Student: A tryptophan stands out in this site, on a helix near the target's N-terminal strand. The target is a BEN domain-containing protein from hard ticks (Ixodidae), possibly just one domain of it.

Target sequence: MQVHLGSDIHIPADKWQRLIDEPKDTLFVRKAAKAIWGLQNLYNRSITGTACRRYLYKGGGPGTSVKKALTPTKLQALKSAFEQHLEKYPSKVQNTKRRSNVNRYLADMLKVLKR

Starting nanobody: QVQLVESGGGLVQAGGSLRLSCAASGRTSNIKARGWFRQAQGKEREFVATINRRGGISYYTNSVKGRFTISRDDATNTVYLQMNSLKPEDTAIYYCAALNTTSVAKVSKAKGYDYWGQGTQVTVSS

A model of the two together, with the target as the first chain:
Amino acid sequence: MQVHLGSDIHIPADKWQRLIDEPKDTLFVRKAAKAIWGLQNLYNRSITGTACRRYLYKGGGPGTSVKKALTPTKLQALKSAFEQHLEKYPSKVQNTKRRSNVNRYLADMLKVLKR
Amino acid sequence: QVQLVESGGGLVQAGGSLRLSCAASGRTSNIKARGWFRQAQGKEREFVATINRRGGISYYTNSVKGRFTISRDDATNTVYLQMNSLKPEDTAIYYCAALNTTSVAKVSKAKGYDYWGQGTQVTVSS
Repeated sequence: MQVHLGSDIHIPADKWQRLIDEPKDTLFVRKAAKAIWGLQNLYNRSITGTACRRYLYKGGGPGTSVKKALTPTKLQALKSAFEQHLEKYPSKVQNTKRRSNVNRYLADMLKVLKR
Repeated sequence: QVQLVESGGGLVQAGGSLRLSCAASGRTSNIKARGWFRQAQGKEREFVATINRRGGISYYTNSVKGRFTISRDDATNTVYLQMNSLKPEDTAIYYCAALNTTSVAKVSKAKGYDYWGQGTQVTVSS
């Protein structure tokens, strides 16, 4: 059985079950990113991917690598998965606030994966 | 309490398409998911696809992934199954079913579903 998260994004049902059983917002987002992209495809990524413009126009100065944006359809799939997580785990924090933290949780995880 | 009415079945050649509809009426507020099962002659009823009421998440059996698409229209309380690239192996009676939980463990198991339609025949000729 496959679980469709939007667009052409599918994950196996056993991975989905383990993911949706995670009650904590931060851990859910990290696990969802690993399930949707795979760990190898998260290295050297950023949410927007526009950090490379300064590097390119300043004569290719050393020190920072070019980062590709996270794939927009996979990002939308993660946000759809997060909507299911919100429904399963109500909180005193408003869902609008919880949604607003998703990009920050992703960015923090991507920084850790620079190695 | 809840009535499910399927439509859109019929005869189609291999490679063709059909769109099944499942209209729900009655006390539908407790329904958390709706989906489709199918039963071929002499076989057990098998899971095809289910869509959650919220969150935009849907579930598919592996044999229909990429060919079938489940969707819903909340205004008409109707769930659709778009079936493309049909094969003779897709020939079956298709049943709409409704579930009052969204647990992954239950969406693929027929005995977990609370309400059932009468079924619509889909026949795919080679």

Tutor: Every structure and outcome here is a computed prediction, and none is a laboratory measurement. Numbering runs sequentially along each chain, with no antibody scheme. Each candidate is made from, and compared with, the best binder so far, the incumbent.

Student: What is your estimate for G55N and S58T in the binder's CDR2 loop, with V104N in CDR3?

Tutor: They weaken binding, by this estimate. Neither the starting design nor this candidate has a reliable pose, so contacts cannot explain why.

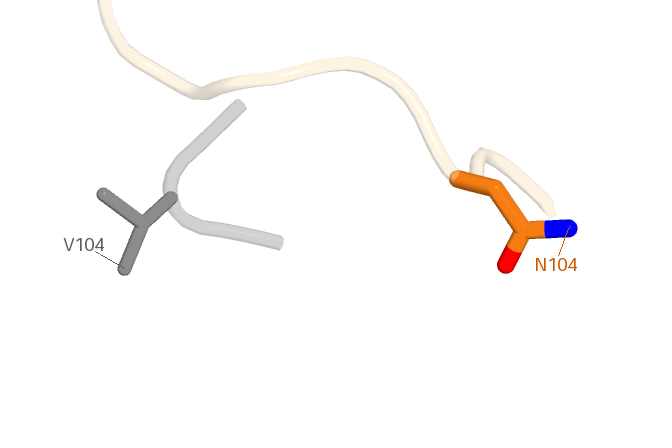
V104N, with the old binder overlaid on the new pose; close-ups show old side chains gray, new ones orange and target residues blue, though none is near enough here. These views use one predicted model apiece and draw its polar contacts as dashes; the text counts only contacts that most of the models share.

Student: Explain what I57L and S58I in CDR2 do.

Tutor: They are predicted to impair binding. The loop becomes more hydrophobic, but its placement remains uncertain.

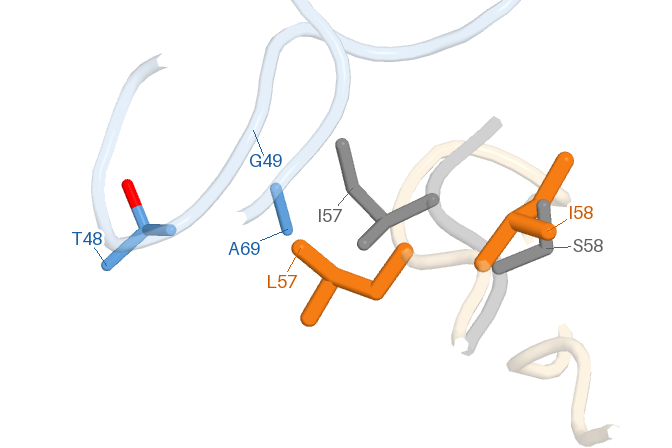
I57L and S58I near target T48, G49 and A69, with the old binder overlaid on the new pose.

Student: Do G56D, S58N and Y59L do anything to binding?

Tutor: Yes, they weaken it in the model. CDR2 gains a charge and loses an aromatic ring, with no dependable interface to interpret.

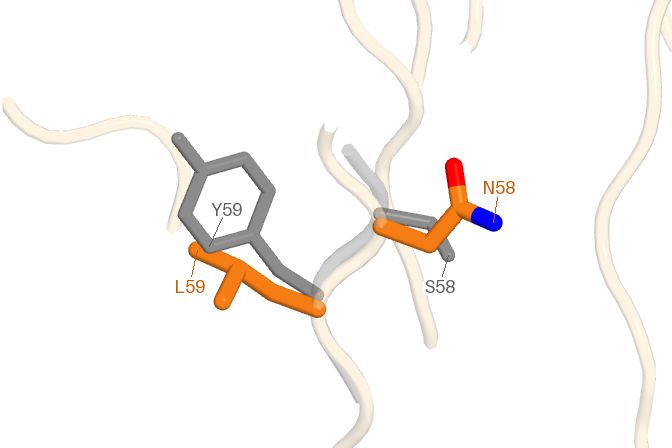
Y59L and S58N, with the old binder overlaid on the new pose and no target residue nearby.

Student: Would R54S, G55S, G56S and Y59H strengthen, weaken or preserve binding?

Tutor: Weaken it, by this estimate. This more polar CDR2 also lacks a trustworthy pose, and the starting design remains the incumbent.

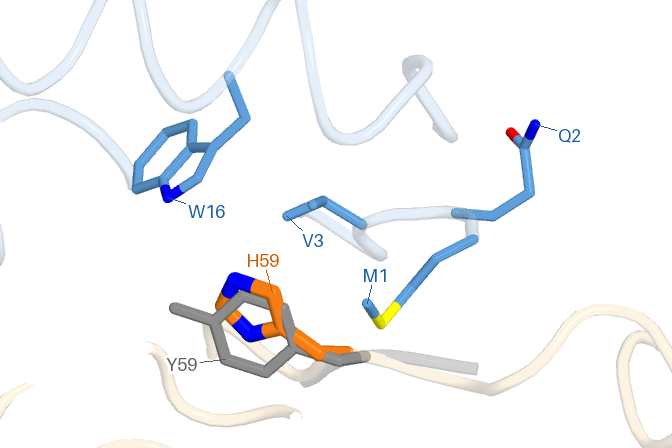
Y59H with target M1, Q2, V3 and W16.

Student: What do R54V and S58M do?

Tutor: They greatly enhance predicted binding, and both carry forward. A credible pose emerges, with binder V54 against target E83 and E87, whose side chains have nonpolar stems despite their charged tips. Binder M58 lies against target H4, and their backbones hydrogen-bond.

Methionine may suit this strand-like pairing better than serine, but the substitutions arrive together, so neither gets sole credit.

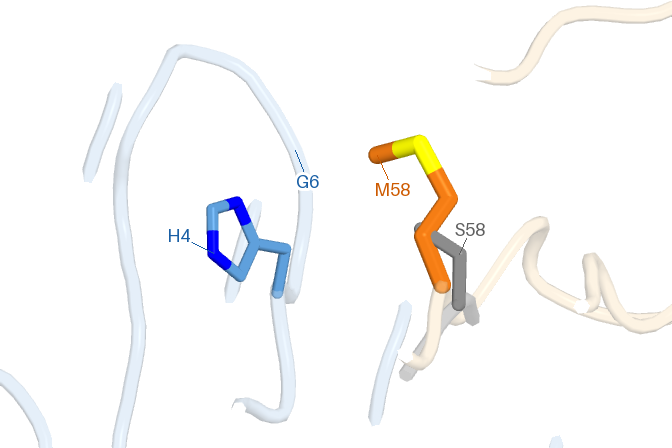
S58M with target H4 and G6.

Student: Do R53P, I57D, M58N and A105T make any difference?

Tutor: Yes, predicted binding is far weaker, and the pose becomes unreliable. In the incumbent, binder I57 nestles among target L5, W16 and S80, a largely hydrophobic setting where aspartate would probably be costly. Binder R53 has no lasting contact and A105 only grazes target Q17, but proline could distort CDR2, and losing M58 could matter too.

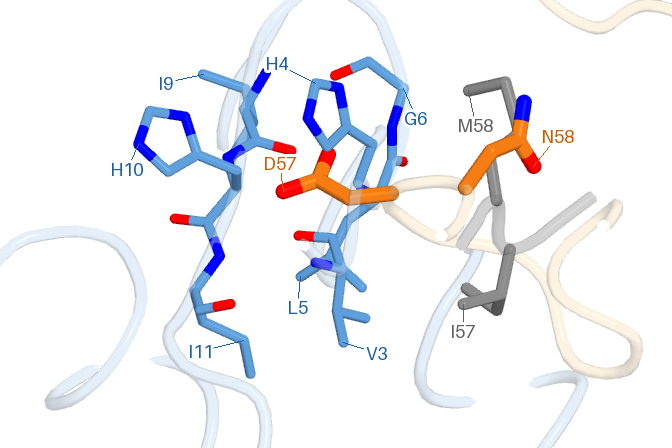
I57D and M58N overlaid on the earlier pose, near target V3, H4, L5 and G6.

Student: What do you expect from I57L with M58I?

Tutor: Much weaker binding, by this estimate, with no clear placement. Both side chains stay hydrophobic but change their branching. That suggests shape matters where the binder meets target L5 and W16, or H4.

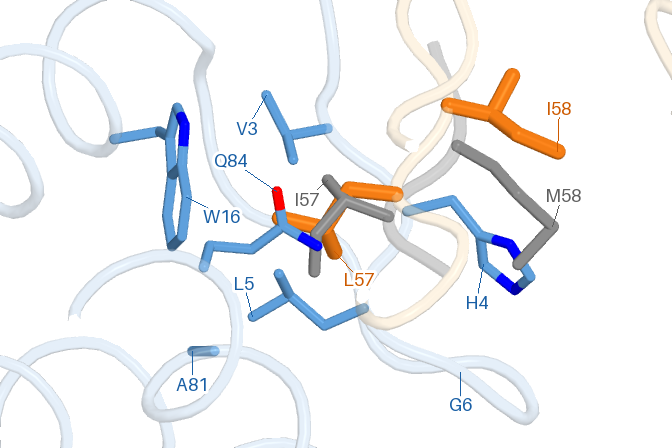
I57L and M58I with target H4, L5, W16 and Q84.

Student: Explain what I57V does alongside S108R in CDR3.

Tutor: The pair severely impairs modelled binding and leaves the pose uncertain. Valine is a carbon smaller than isoleucine and may underfill the space beside target L5 and W16. Alternatively, arginine may fit poorly where binder S108 just brushes target M1.

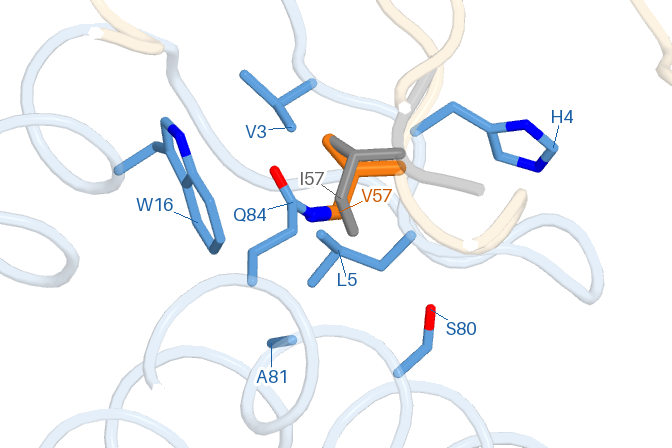
I57V with target L5, W16, S80 and Q84.

Student: Do N52L, M58H and V107L change anything?

Tutor: Yes, they greatly weaken predicted binding. Binder L52 touches target Q84 but cannot make asparagine's side-chain hydrogen bond, and L107 loses the contact with target M1. Binder H58 keeps the backbone bond to target H4.

Nearby, binder Y60 and K65 let go of target Q2, and binder N62 loses its bond to the M1 backbone. A new salt bridge from binder R53 to target E87 apparently cannot compensate.

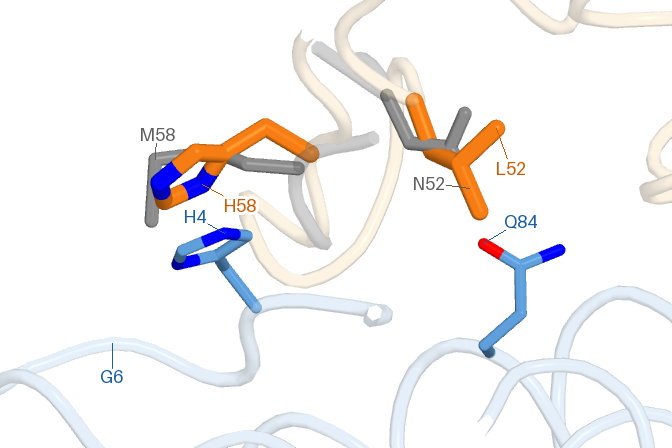
M58H and N52L with target H4, G6 and Q84.

Student: What is your estimate for Y59L with A105T?

Tutor: Predicted binding falls sharply. Binder Y59 rests against target M1, V3 and W16 and hydrogen-bonds to W16. Leucine, lacking the ring and hydroxyl, keeps only M1 and V3, while T105 loses the light touch on target Q17.

The backbone bond from binder Y60 to target Q2 also goes, as does binder V107's contact with M1. Tyrosine may brace this region, though its effect is not isolated.

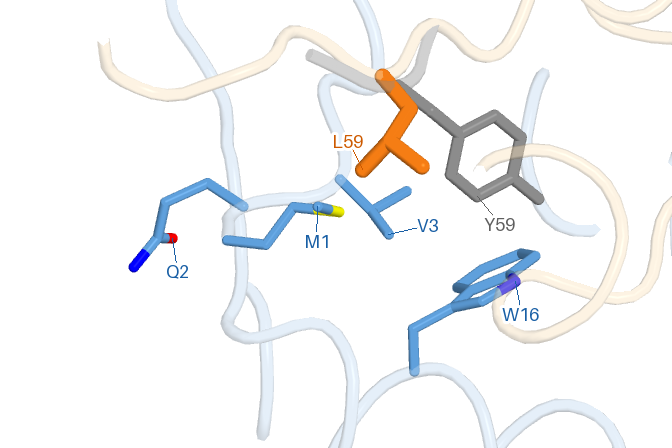
Y59L with target M1, Q2, V3 and W16.

Student: What happens with I57L and A105M?

Tutor: Computed binding is badly impaired, and no reliable pose remains. Leucine may again fit poorly beside target L5 and W16, although methionine near target Q17 could contribute.

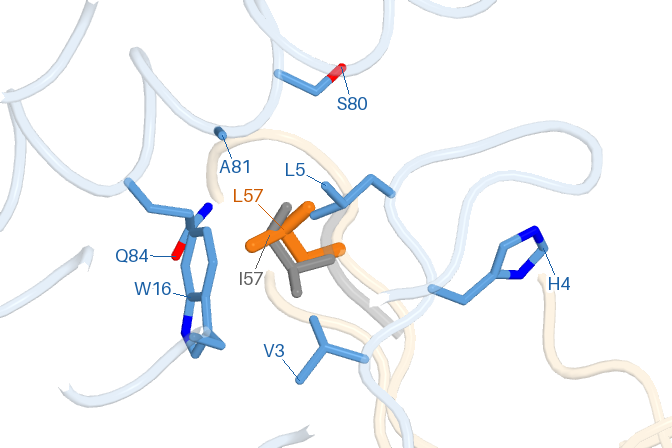
I57L with target L5, W16, S80 and Q84.

Student: Do N52T, T101N, T102N and S108D affect binding?

Tutor: Yes, they weaken it in the prediction. In the incumbent, binder N52 and T102 both hydrogen-bond to target Q84. Here T52 merely touches it, and N102 has no stable partner. Position 101 makes no steady contact either way.

Binder D108 settles against target M1, but binder V107 leaves M1 and V104 leaves target W16, suggesting that CDR3 shifts unfavorably.

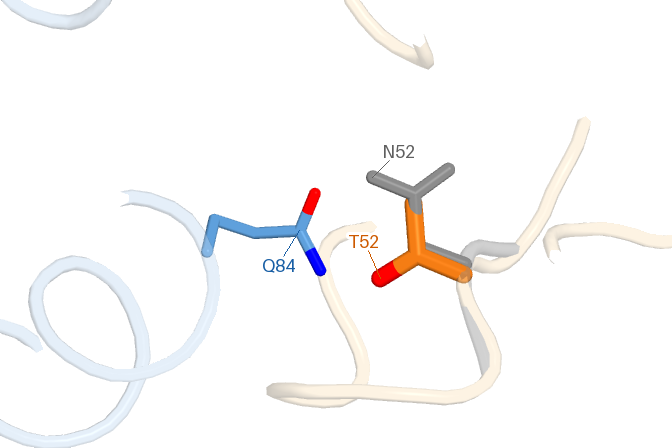
N52T with target Q84.

Student: Would I57L with M58L strengthen, weaken or preserve binding?

Tutor: Weaken it greatly, by this estimate. The incumbent's fit against target H4, L5 and W16 gives way to an uncertain pose. Every candidate with leucine at binder position 57 fares worse, which suggests a preference for isoleucine, though it never changes alone.

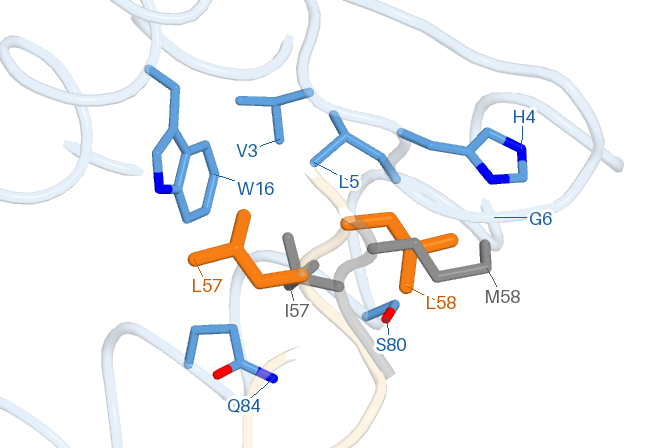
I57L and M58L with target H4, L5, W16 and S80.

Student: Explain what N52T, T102N and A105R do.

Tutor: They enhance predicted binding, and this candidate becomes the incumbent. Where alanine hardly reaches target Q17, binder R105 lies along it and forms a salt bridge with target D21. Binder N102 hydrogen-bonds to target Q84, as threonine does, and also to E87. T52 trades its predecessor's hydrogen bond for packing against Q84.

N52T and T102N also appear in a losing candidate, where N102 makes no steady contact, so their value seems to depend on the surrounding loop. Arginine may help hold it in place.

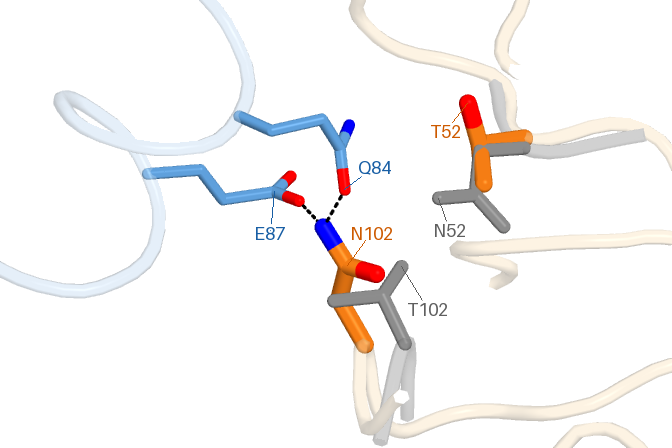
T102N and N52T with target Q84 and E87.

Student: Does A33L in CDR1, with L99R, S103D and K111E in CDR3, do anything?

Tutor: Yes, the set strengthens predicted binding and is kept. None of these positions steadily touches the target, before or after. Elsewhere, binder V104 gains contact with target I20, while binder K32 loses its salt bridge to target E87. The loops may be adjusting, but the contacts do not clearly explain the gain.

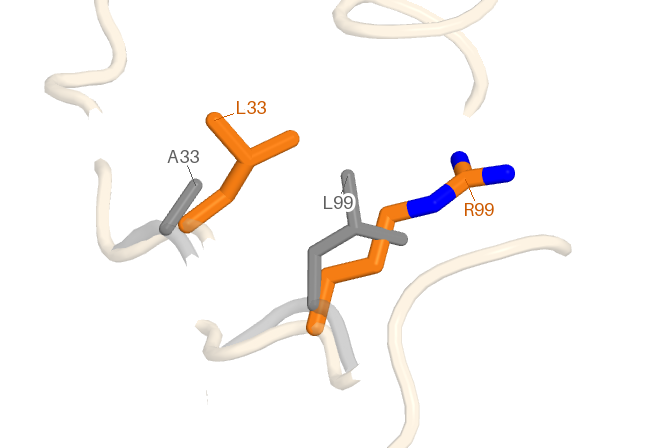
A33L and L99R, with no target residue close enough to draw.

Student: Which design comes out best overall?

Tutor: That one, with a confidently modelled interface and far better predicted binding than the start. It carries A33L, N52T, R54V, S58M, L99R, T102N, S103D, A105R and K111E.

Final sequence: QVQLVESGGGLVQAGGSLRLSCAASGRTSNIKLRGWFRQAQGKEREFVATITRVGGIMYYTNSVKGRFTISRDDATNTVYLQMNSLKPEDTAIYYCAARNTNDVRKVSKAEGYDYWGQGTQVTVSS

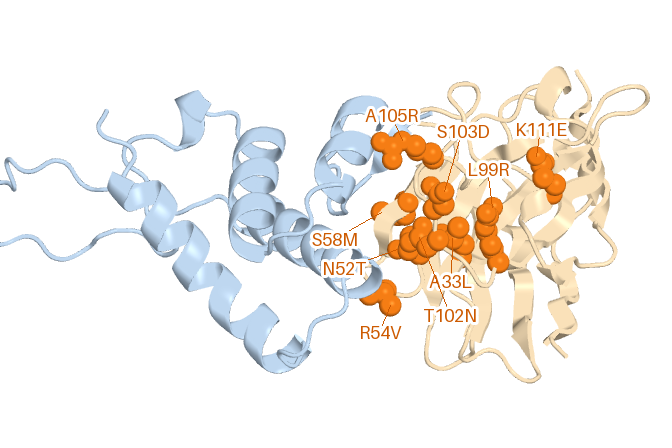
The final complex, with the target pale blue, the binder pale orange and side chains that differ from the start as orange spheres.

Student: So what does this target want from a binder?

Tutor: The predictions favor closely fitted hydrophobic side chains around target W16: isoleucine at binder position 57, tyrosine at 59 and valine at 104. They also favor backbone pairing with the target's N-terminal strand, from binder M58 to H4 and from binder Y60 to Q2, with binder V107 against target M1.

Along the helices, they favor valine at binder position 54 against target E83 and E87, and small polar side chains at 52 and 102, both of which hydrogen-bond to target Q84 in the final design. A long, positive side chain at 105 reaches target D21, although it also sits near the like charge of target K88.

Since substitutions always come in groups, the warnings are inferences. Avoid charging, shortening or reshaping binder I57, removing the ring of Y59, or loosening the hydrogen bonds to the target's Q84 and N-terminal strand.